# Side-chain edits to a minibinder for a CYTH domain protein

The starting design was a helical minibinder of 91 residues, modelled against a CYTH domain-containing protein from Bacillota.

Target sequence: MTETEIKSMIDKDLYESILNAFTWEKVREQTNYYYTDKAGILREKRIMVRIRVVGEVAKIQVKLHKNENSPLQICEENEFETEEVPDIINAELAKEITGEDVGELYKMGCAVTIRNSLVHNGSELCLDKTTYFDKTDYEVEVEYEEKISADLLMKLTSLGVRFNEKCVGKFSRFLAEYENQE

Starting binder sequence: MTIKELFGNFSALQIILMVIGLVQDKLPDAKKKDATGFGIEFEKAATTLDTDAEFDVEFDKAKKKHGLDLTKESKDEIVAAFEKVDKEMNQ

Co-folded model of the target and the binder:
């Protein structure tokens, strides 16, 4: 459940180039409902909590970012079953899923992603179009546990992907825009 | 084109990860962690050293340090892969 991610934000034109350059294995719509504690302790500890809905299946996902200020992100990710997307995750469940005694978690809102994905030589390529707060952005990710596909990276590089900026995750972008609503 | 000129066209992360990917398939599973350390040192040598001769010295040093049985052909294959990508990027 430890995985390594490399991400790049891309513009719409590059998104379309990448979309057309690969034969995708999966295409799906994912709705991400983000949750936080009132005191901001989960953010300080770099713990992200969301409920991701794909079709009729909902799962609680908890990500812990193991490193800070790195172009290569190492994350622990855990999943838990759920049947609903509540306005509040109670304190007992919050502690169970995060390992932190932070009280209740409140639903902040959602982001909708159209994800295309494929797996090659142990790496998963994800191409995302994400909409939140009437903003749309695009990203490409390569995720792996043990093997990284040089072929995927080379093809992405040839198309113009540079991976030369710090990773800005979906939750970080959502949170920045969420805070701008005030 | 020199090593420094070629690899200056890529980000540090691109160099590190592509080198890891190219090298790890040549290694037994027990040594795949050593590919990461090698990739980091490859990137440093390829982007900071002024001459190809200095790069070759550091390449040999890095492979020995990490216990990697990489050949001269392995180095040439890595460089050729980046040359191909560089050419495609600059069209």
């Amino acid at each position: 459940m430890t995985e390594t991610e490399i991400k790049s934000m891309i513009d719409k034109d590059l998104y379309e180039s990448i979309l057309n350059a690969f034969t995708w294995e999966k295409v799906r719509e994912q709705t991400n409902y983000y949750y936080t504690d009132k005191a901001g302790i989960l953010r300080e500890k770099r713990i992200m909590v969301r409920i991701r809905v794909v079709g009729e299946v909902a799962k609680i996902q908890v990500k812990l970012h193991k490193n800070e200020n790195s172009p290569l992100q190492i994350c622990e990710e855990n999943e838990f079953e759920t049947e609903e997307v509540p306005d509040i995750i109670n304190a007992e469940l919050a502690k169970e899923i995060t390992g932190e005694d932070v009280g209740e978690l409140y639903k902040m809102g959602c982001a909708v992603t159209i994800r295309n994905s494929l797996v090659h030589n142990g790496s998963e390529l994800c191409l995302d179009k994400t909409t939140y707060f009437d903003k749309t952005d695009y990203e490409v990710e390569v995720e792996y546990e043990e093997k990284i596909s040089a072929d995927l990276l080379m093809k992405l590089t040839s198309l113009g992907v540079r991976f030369n900026e710090k990773c800005v995750g979906k939750f970080s972008r959502f949170l920045a825009e969420y805070e701008n609503q005030e | 084109m020199t090593i420094k000129e070629l690899f200056g066209n890529f980000s540090a992360l691109q160099i590190i990860l592509m080198v890891i990917g190219l090298v790890q398939d040549k290694l037994p599973d027990a040594k795949k962690k050593d590919a990461t350390g090698f990739g980091i040192e490859f990137e440093k040598a390829a982007t900071t050293l002024d001459t190809d001769a200095e790069f070759d010295v550091e390449f040999d040093k890095a492979k020995k340090k990490h216990g990697l049985d990489l050949t001269k052909e392995s180095k040439d294959e890595i460089v050729a892969a980046f040359e191909k990508v560089d050419k495609e990027m600059n069209q």

All structures and binding effects described here were computed, and none is an experimental finding.

Binder helix 2 supplied much of the interface. Its Leu13, Leu17 and Ile20 lay against a nonpolar patch formed by target Ile6, Pro71, Leu72 and Ile148, while its Met18 and Leu22 met the target helix bearing Ala150, Leu153 and Met154. Binder Ser11, Gln14 and Gln24 hydrogen-bonded to the backbone of target loops. From binder helix 5, Val85, Glu88 and Met89 reached target Met154, Thr157 and Ser158.

Each edit was made to the current lead, the best binder at that point.

## Proline in place of Ile20

Proline in place of Ile20 was a predicted setback. The isoleucine had rested against target Ile148, whereas proline found no lasting partner, although binder Leu17 gained contact with target Leu153. Proline lacks a backbone amide hydrogen, so it may also have disturbed helix 2.

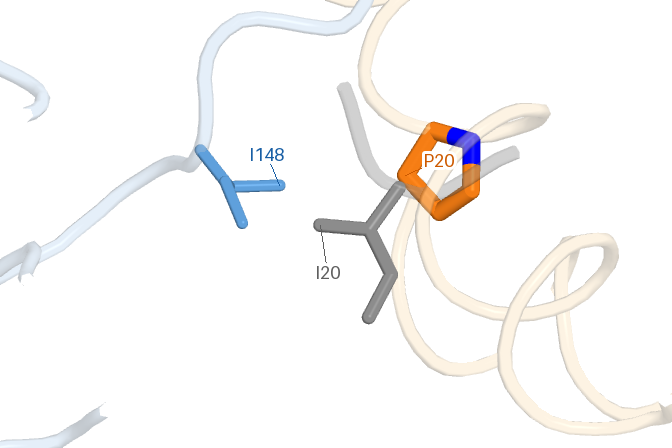
Proline (orange, new) in place of Ile20 (gray, old), with target Ile148 (blue). Here and below, any dashes link polar atoms that lie close in one sampled model; a bond that most other predictions lack is treated as absent in the text.

## Isoleucine in place of Met89

With isoleucine in place of Met89, the variant was computed to be a far weaker binder than the current lead. Methionine had lain against target Thr157. The variant could not be placed reliably on the target, so any need for methionine's flexible reach remained an inference.

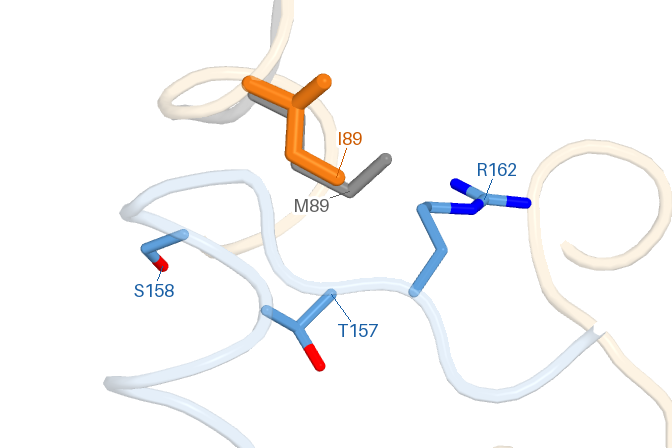
Isoleucine in place of Met89, with target Thr157, Ser158 and Arg162.

## Glutamate in place of Gly21

Next came glutamate in place of Gly21, which greatly worsened predicted binding. Glycine had grazed target Ile148 and Ala150, and the variant had no dependable bound arrangement. This nonpolar spot probably offered little room for a long, charged side chain.

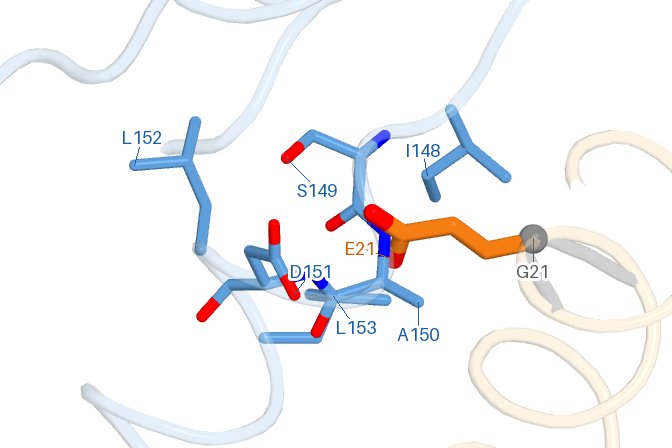
Glutamate in place of Gly21, overlaid on the earlier pose, with target Ile148, Ala150 and Leu153.

## Asparagine in place of Met89

For asparagine in place of Met89, the computed verdict was a severely impaired binder. Methionine's contact with target Thr157 again gave way to an uncertain complex. Both a polar and a branched nonpolar replacement had fared badly, suggesting that length and shape mattered here.

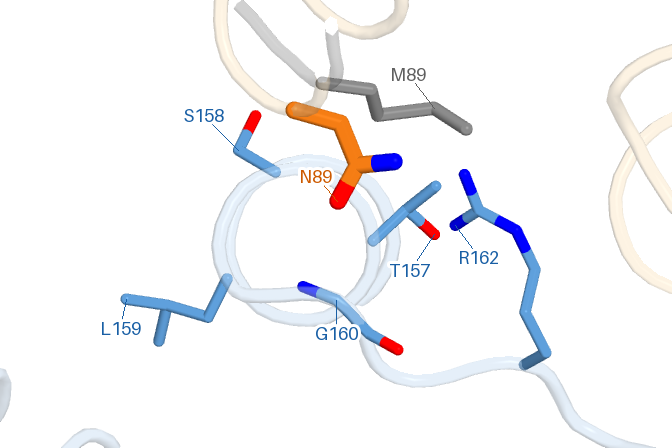
Asparagine in place of Met89, with target Thr157, Ser158 and Arg162.

## Tyrosine in place of Asp25

With tyrosine in place of Asp25, modelled engagement with the target intensified, and this variant became the current lead. Aspartate had only brushed target Asn121, tyrosine held no consistent contact, and binder Gln14 lost its packing against target Arg162. The contacts did not explain the gain.

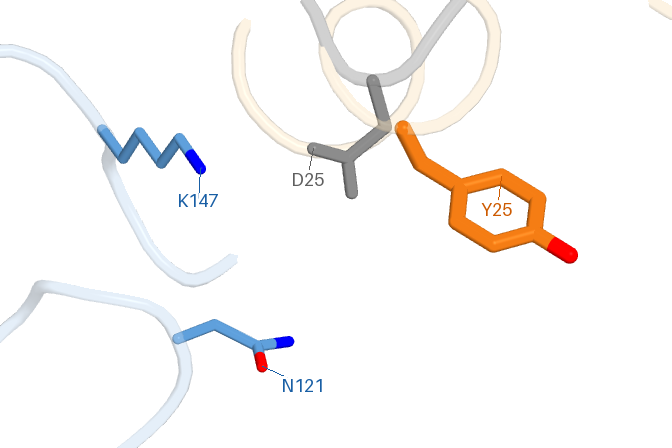
Tyrosine in place of Asp25, with target Asn121 and Lys147.

## Tyrosine in place of Val85

Tyrosine in place of Val85 was predicted to be a large setback. Valine had fitted against target Met154 and Thr157, but tyrosine kept only Met154. Binder Phe10 also left target Thr157, binder Glu88 lost its hydrogen bond to target Ser158, and binder Leu13 traded target Pro71 for Phe163. The bulky ring may have shifted the binder's seating.

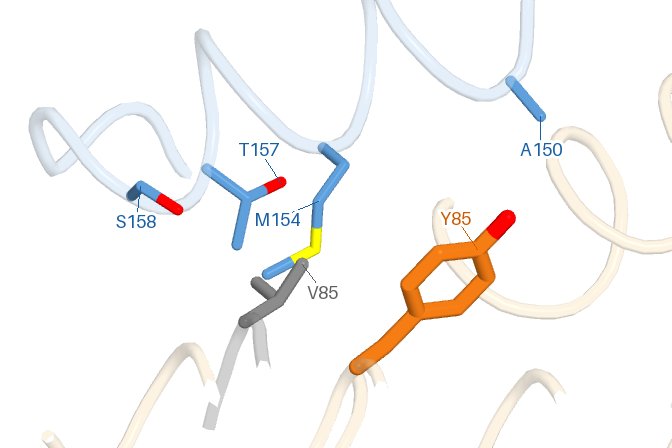
Tyrosine in place of Val85, with target Ala150, Met154, Thr157 and Ser158.

## Asparagine in place of Gln14

Set against the current lead, the variant with asparagine in place of Gln14 was a far stronger predicted binder, and the edit was carried forward with Tyr25. Asparagine kept glutamine's hydrogen bonds to target Thr157 and the Val161 backbone, and added one to the backbone of target Phe163.

Nearby, binder Ser11 settled against target Arg162, and binder Leu13 against target Phe163 and Asn164. An amide one methylene shorter seemed to match this loop's geometry better.

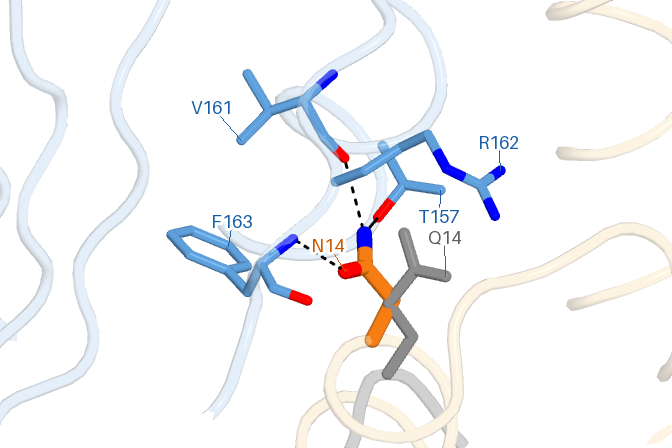
Asparagine in place of Gln14, with target Thr157, Val161, Arg162 and Phe163.

## Glutamate in place of Asn14

Then came glutamate in place of Asn14, which left predicted binding about the same, so asparagine stayed. Glutamate gave up the hydrogen bonds to target Thr157 and Val161, but kept the one to the Phe163 backbone, leaned on that residue and formed a salt bridge with target Arg162. Neighbouring contacts showed both gains and losses. Since glutamate is as long as glutamine, shortness alone could not explain asparagine's earlier advantage.

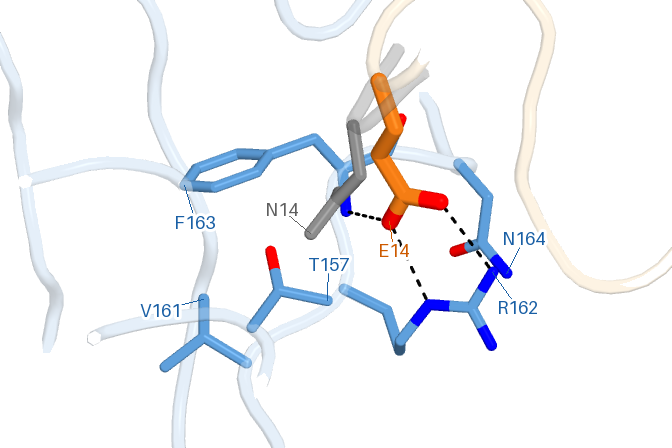
Glutamate in place of Asn14, with target Thr157, Arg162 and Phe163.

## Glycine in place of Asn14

The modelled verdict on glycine in place of Asn14 was an impaired binder. The hydrogen bonds to target Thr157, Val161 and Phe163 vanished, leaving a glancing contact with Phe163. The bond to its backbone, made by asparagine and glutamate but not by glutamine or glycine, plausibly distinguished the favored residues.

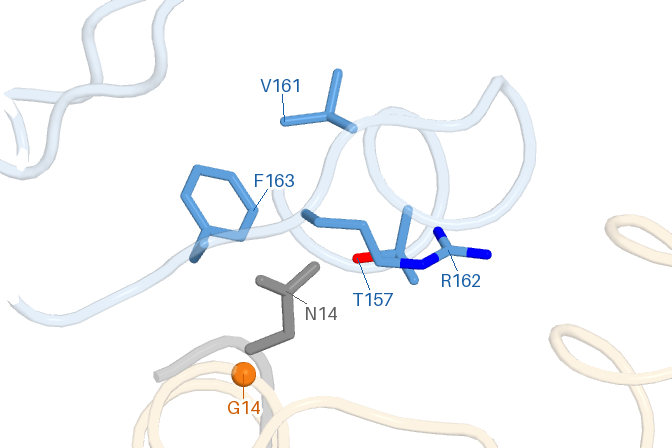
Glycine in place of Asn14, with target Thr157, Val161, Arg162 and Phe163.

## Histidine in place of Val85

With histidine in place of Val85, predicted engagement faded sharply. In the current lead, valine touched target Met154, Thr157 and Ser158, whereas the variant had no trustworthy placement. Together with the tyrosine result, this suggested a site too tight for a ring.

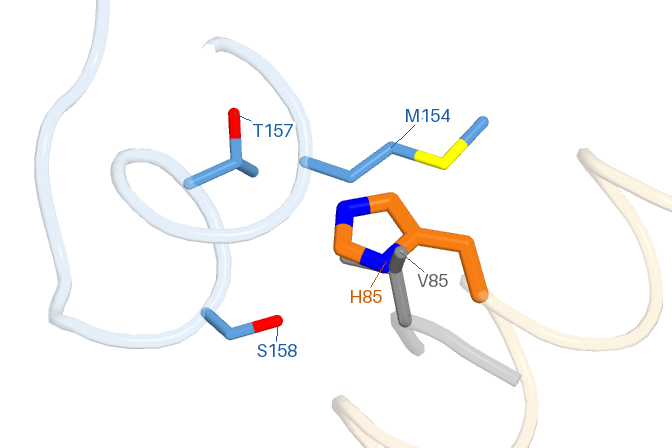
Histidine in place of Val85, with target Met154, Thr157 and Ser158.

## Isoleucine in place of Met18

Isoleucine in place of Met18 was roughly a wash in the predictions and was not kept. It preserved contact with target Leu153 and Met154 but did not reach Thr157. Covering those hydrophobic residues appeared to be enough.

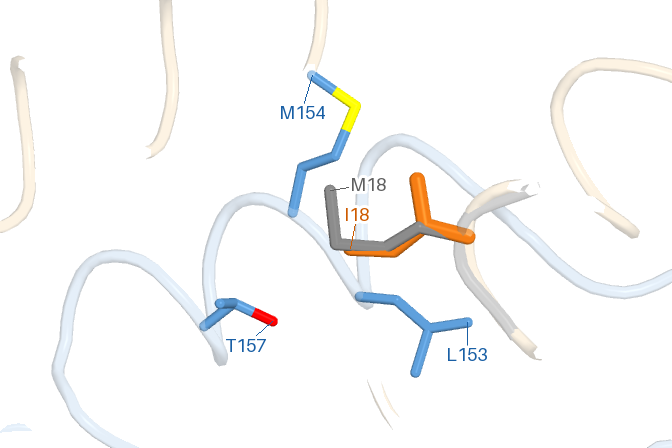
Isoleucine in place of Met18, with target Leu153, Met154 and Thr157.

## Alanine in place of Leu17

The variant with alanine in place of Leu17 was computed to bind more strongly than the current lead, and replaced it. Leucine had touched target Ile6, Ile148 and Leu153, while alanine touched only Leu153. Contact can carry a cost in crowding, and the smaller side chain may have let helix 2 sit more comfortably.

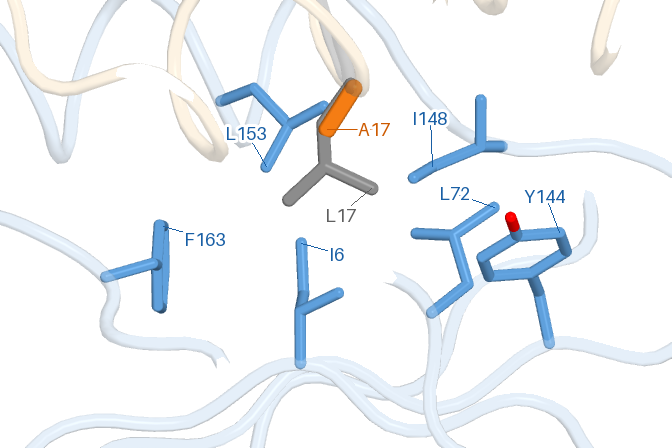
Alanine in place of Leu17, with target Ile6, Ile148 and Leu153.

## Methionine in place of Phe7

The following edit was methionine in place of Phe7, which left expected binding essentially alone and was not adopted. Neither residue maintained contact with the target from helix 1. Elsewhere, binder Tyr25 met target Ala150, and binder Glu88 lost its hydrogen bond to target Ser158.

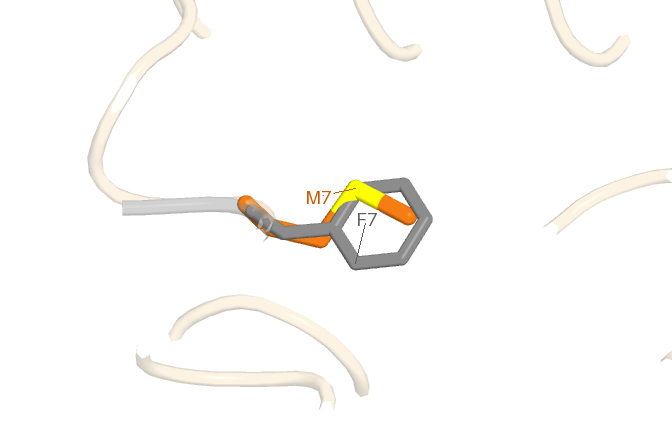
Methionine in place of Phe7, with no target residue near enough to draw.

## Methionine in place of Ala17

For methionine in place of Ala17, the predicted verdict was a poorer binder. Methionine reached target Ile6, Leu72, Tyr144 and Ile148 instead of Leu153. Like leucine, it touched more of the target yet ranked below alanine, supporting the inference that bulk was costly here.

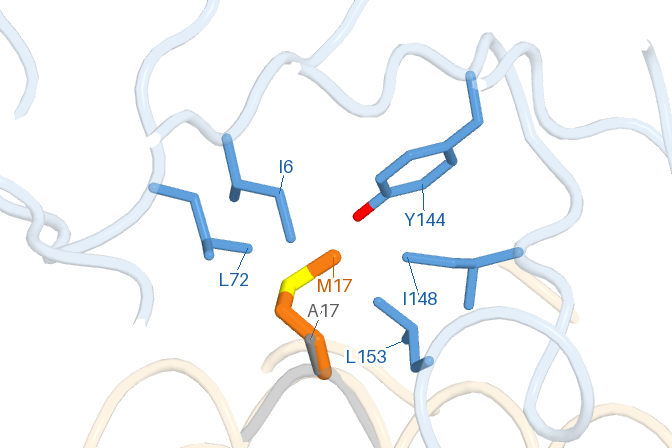
Methionine in place of Ala17, with target Ile6, Leu72, Tyr144, Ile148 and Leu153.

## Histidine in place of Lys32

With histidine in place of Lys32, computed engagement remained about steady, and lysine stayed. This helix 3 position switched from target Lys147 to Tyr144. Binder Gln24 picked up target Lys147, while binder Lys33 lost its packing and salt bridge with target Glu146. Relief of repulsion between binder Lys32 and target Lys147 may have offset that loss.

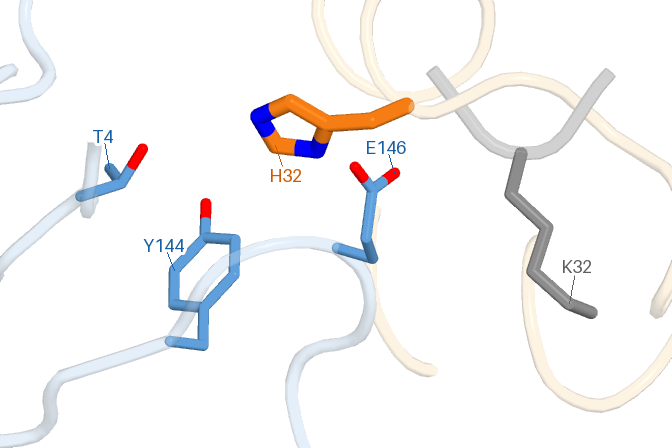
Histidine in place of Lys32, with the earlier binder overlaid on the new pose, beside target Thr4, Tyr144 and Glu146.

## Alanine in place of Glu88

Alanine in place of Glu88 was predicted to be about a wash, and the current lead stood. Glutamate's hydrogen bond to target Ser158 gave way to a faint contact. That bond probably contributed little, as is common where water can compete.

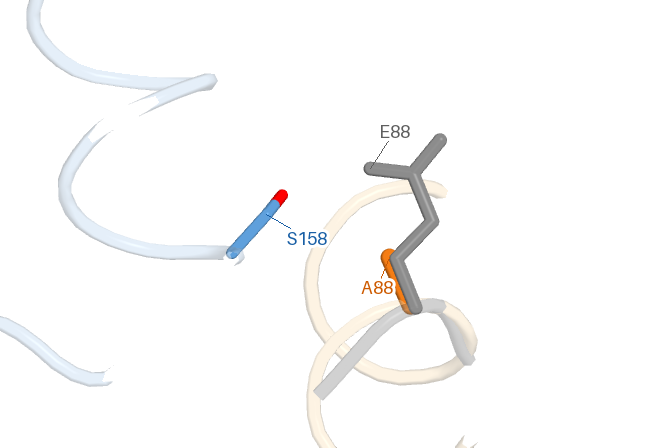
Alanine in place of Glu88, with target Ser158.

## The overall best design and what the target favors

The best design combined asparagine in place of Gln14, alanine in place of Leu17 and tyrosine in place of Asp25. It was predicted to bind far better than the start, with a confidently modelled interface.

Final binder sequence: MTIKELFGNFSALNIIAMVIGLVQYKLPDAKKKDATGFGIEFEKAATTLDTDAEFDVEFDKAKKKHGLDLTKESKDEIVAAFEKVDKEMNQ

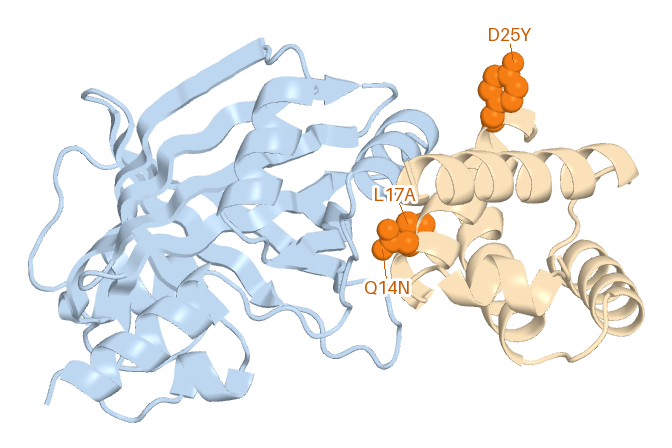
The final complex, with the target pale blue, the binder pale orange and side chains that differ from the start as orange spheres.

On binder helix 2, the predictions favored asparagine or glutamate at position 14, hydrogen-bonded to the backbone of target Phe163, and a small alanine at binder position 17. Methionine or isoleucine served at position 18 against target Leu153 and Met154, while binder Ile20 covered target Ile148. Tyrosine was preferred to aspartate at position 25 for unclear reasons.

On binder helix 5, they favored compact Val85 and long, flexible Met89 against target Met154, Thr157 and Ser158. Binder positions 7, 32 and 88 each tolerated the one replacement tried.

The predictions argued against a binder with glutamine or glycine at 14, leucine or methionine at 17, proline at 20, glutamate in place of Gly21, rings at 85, or isoleucine or asparagine at 89.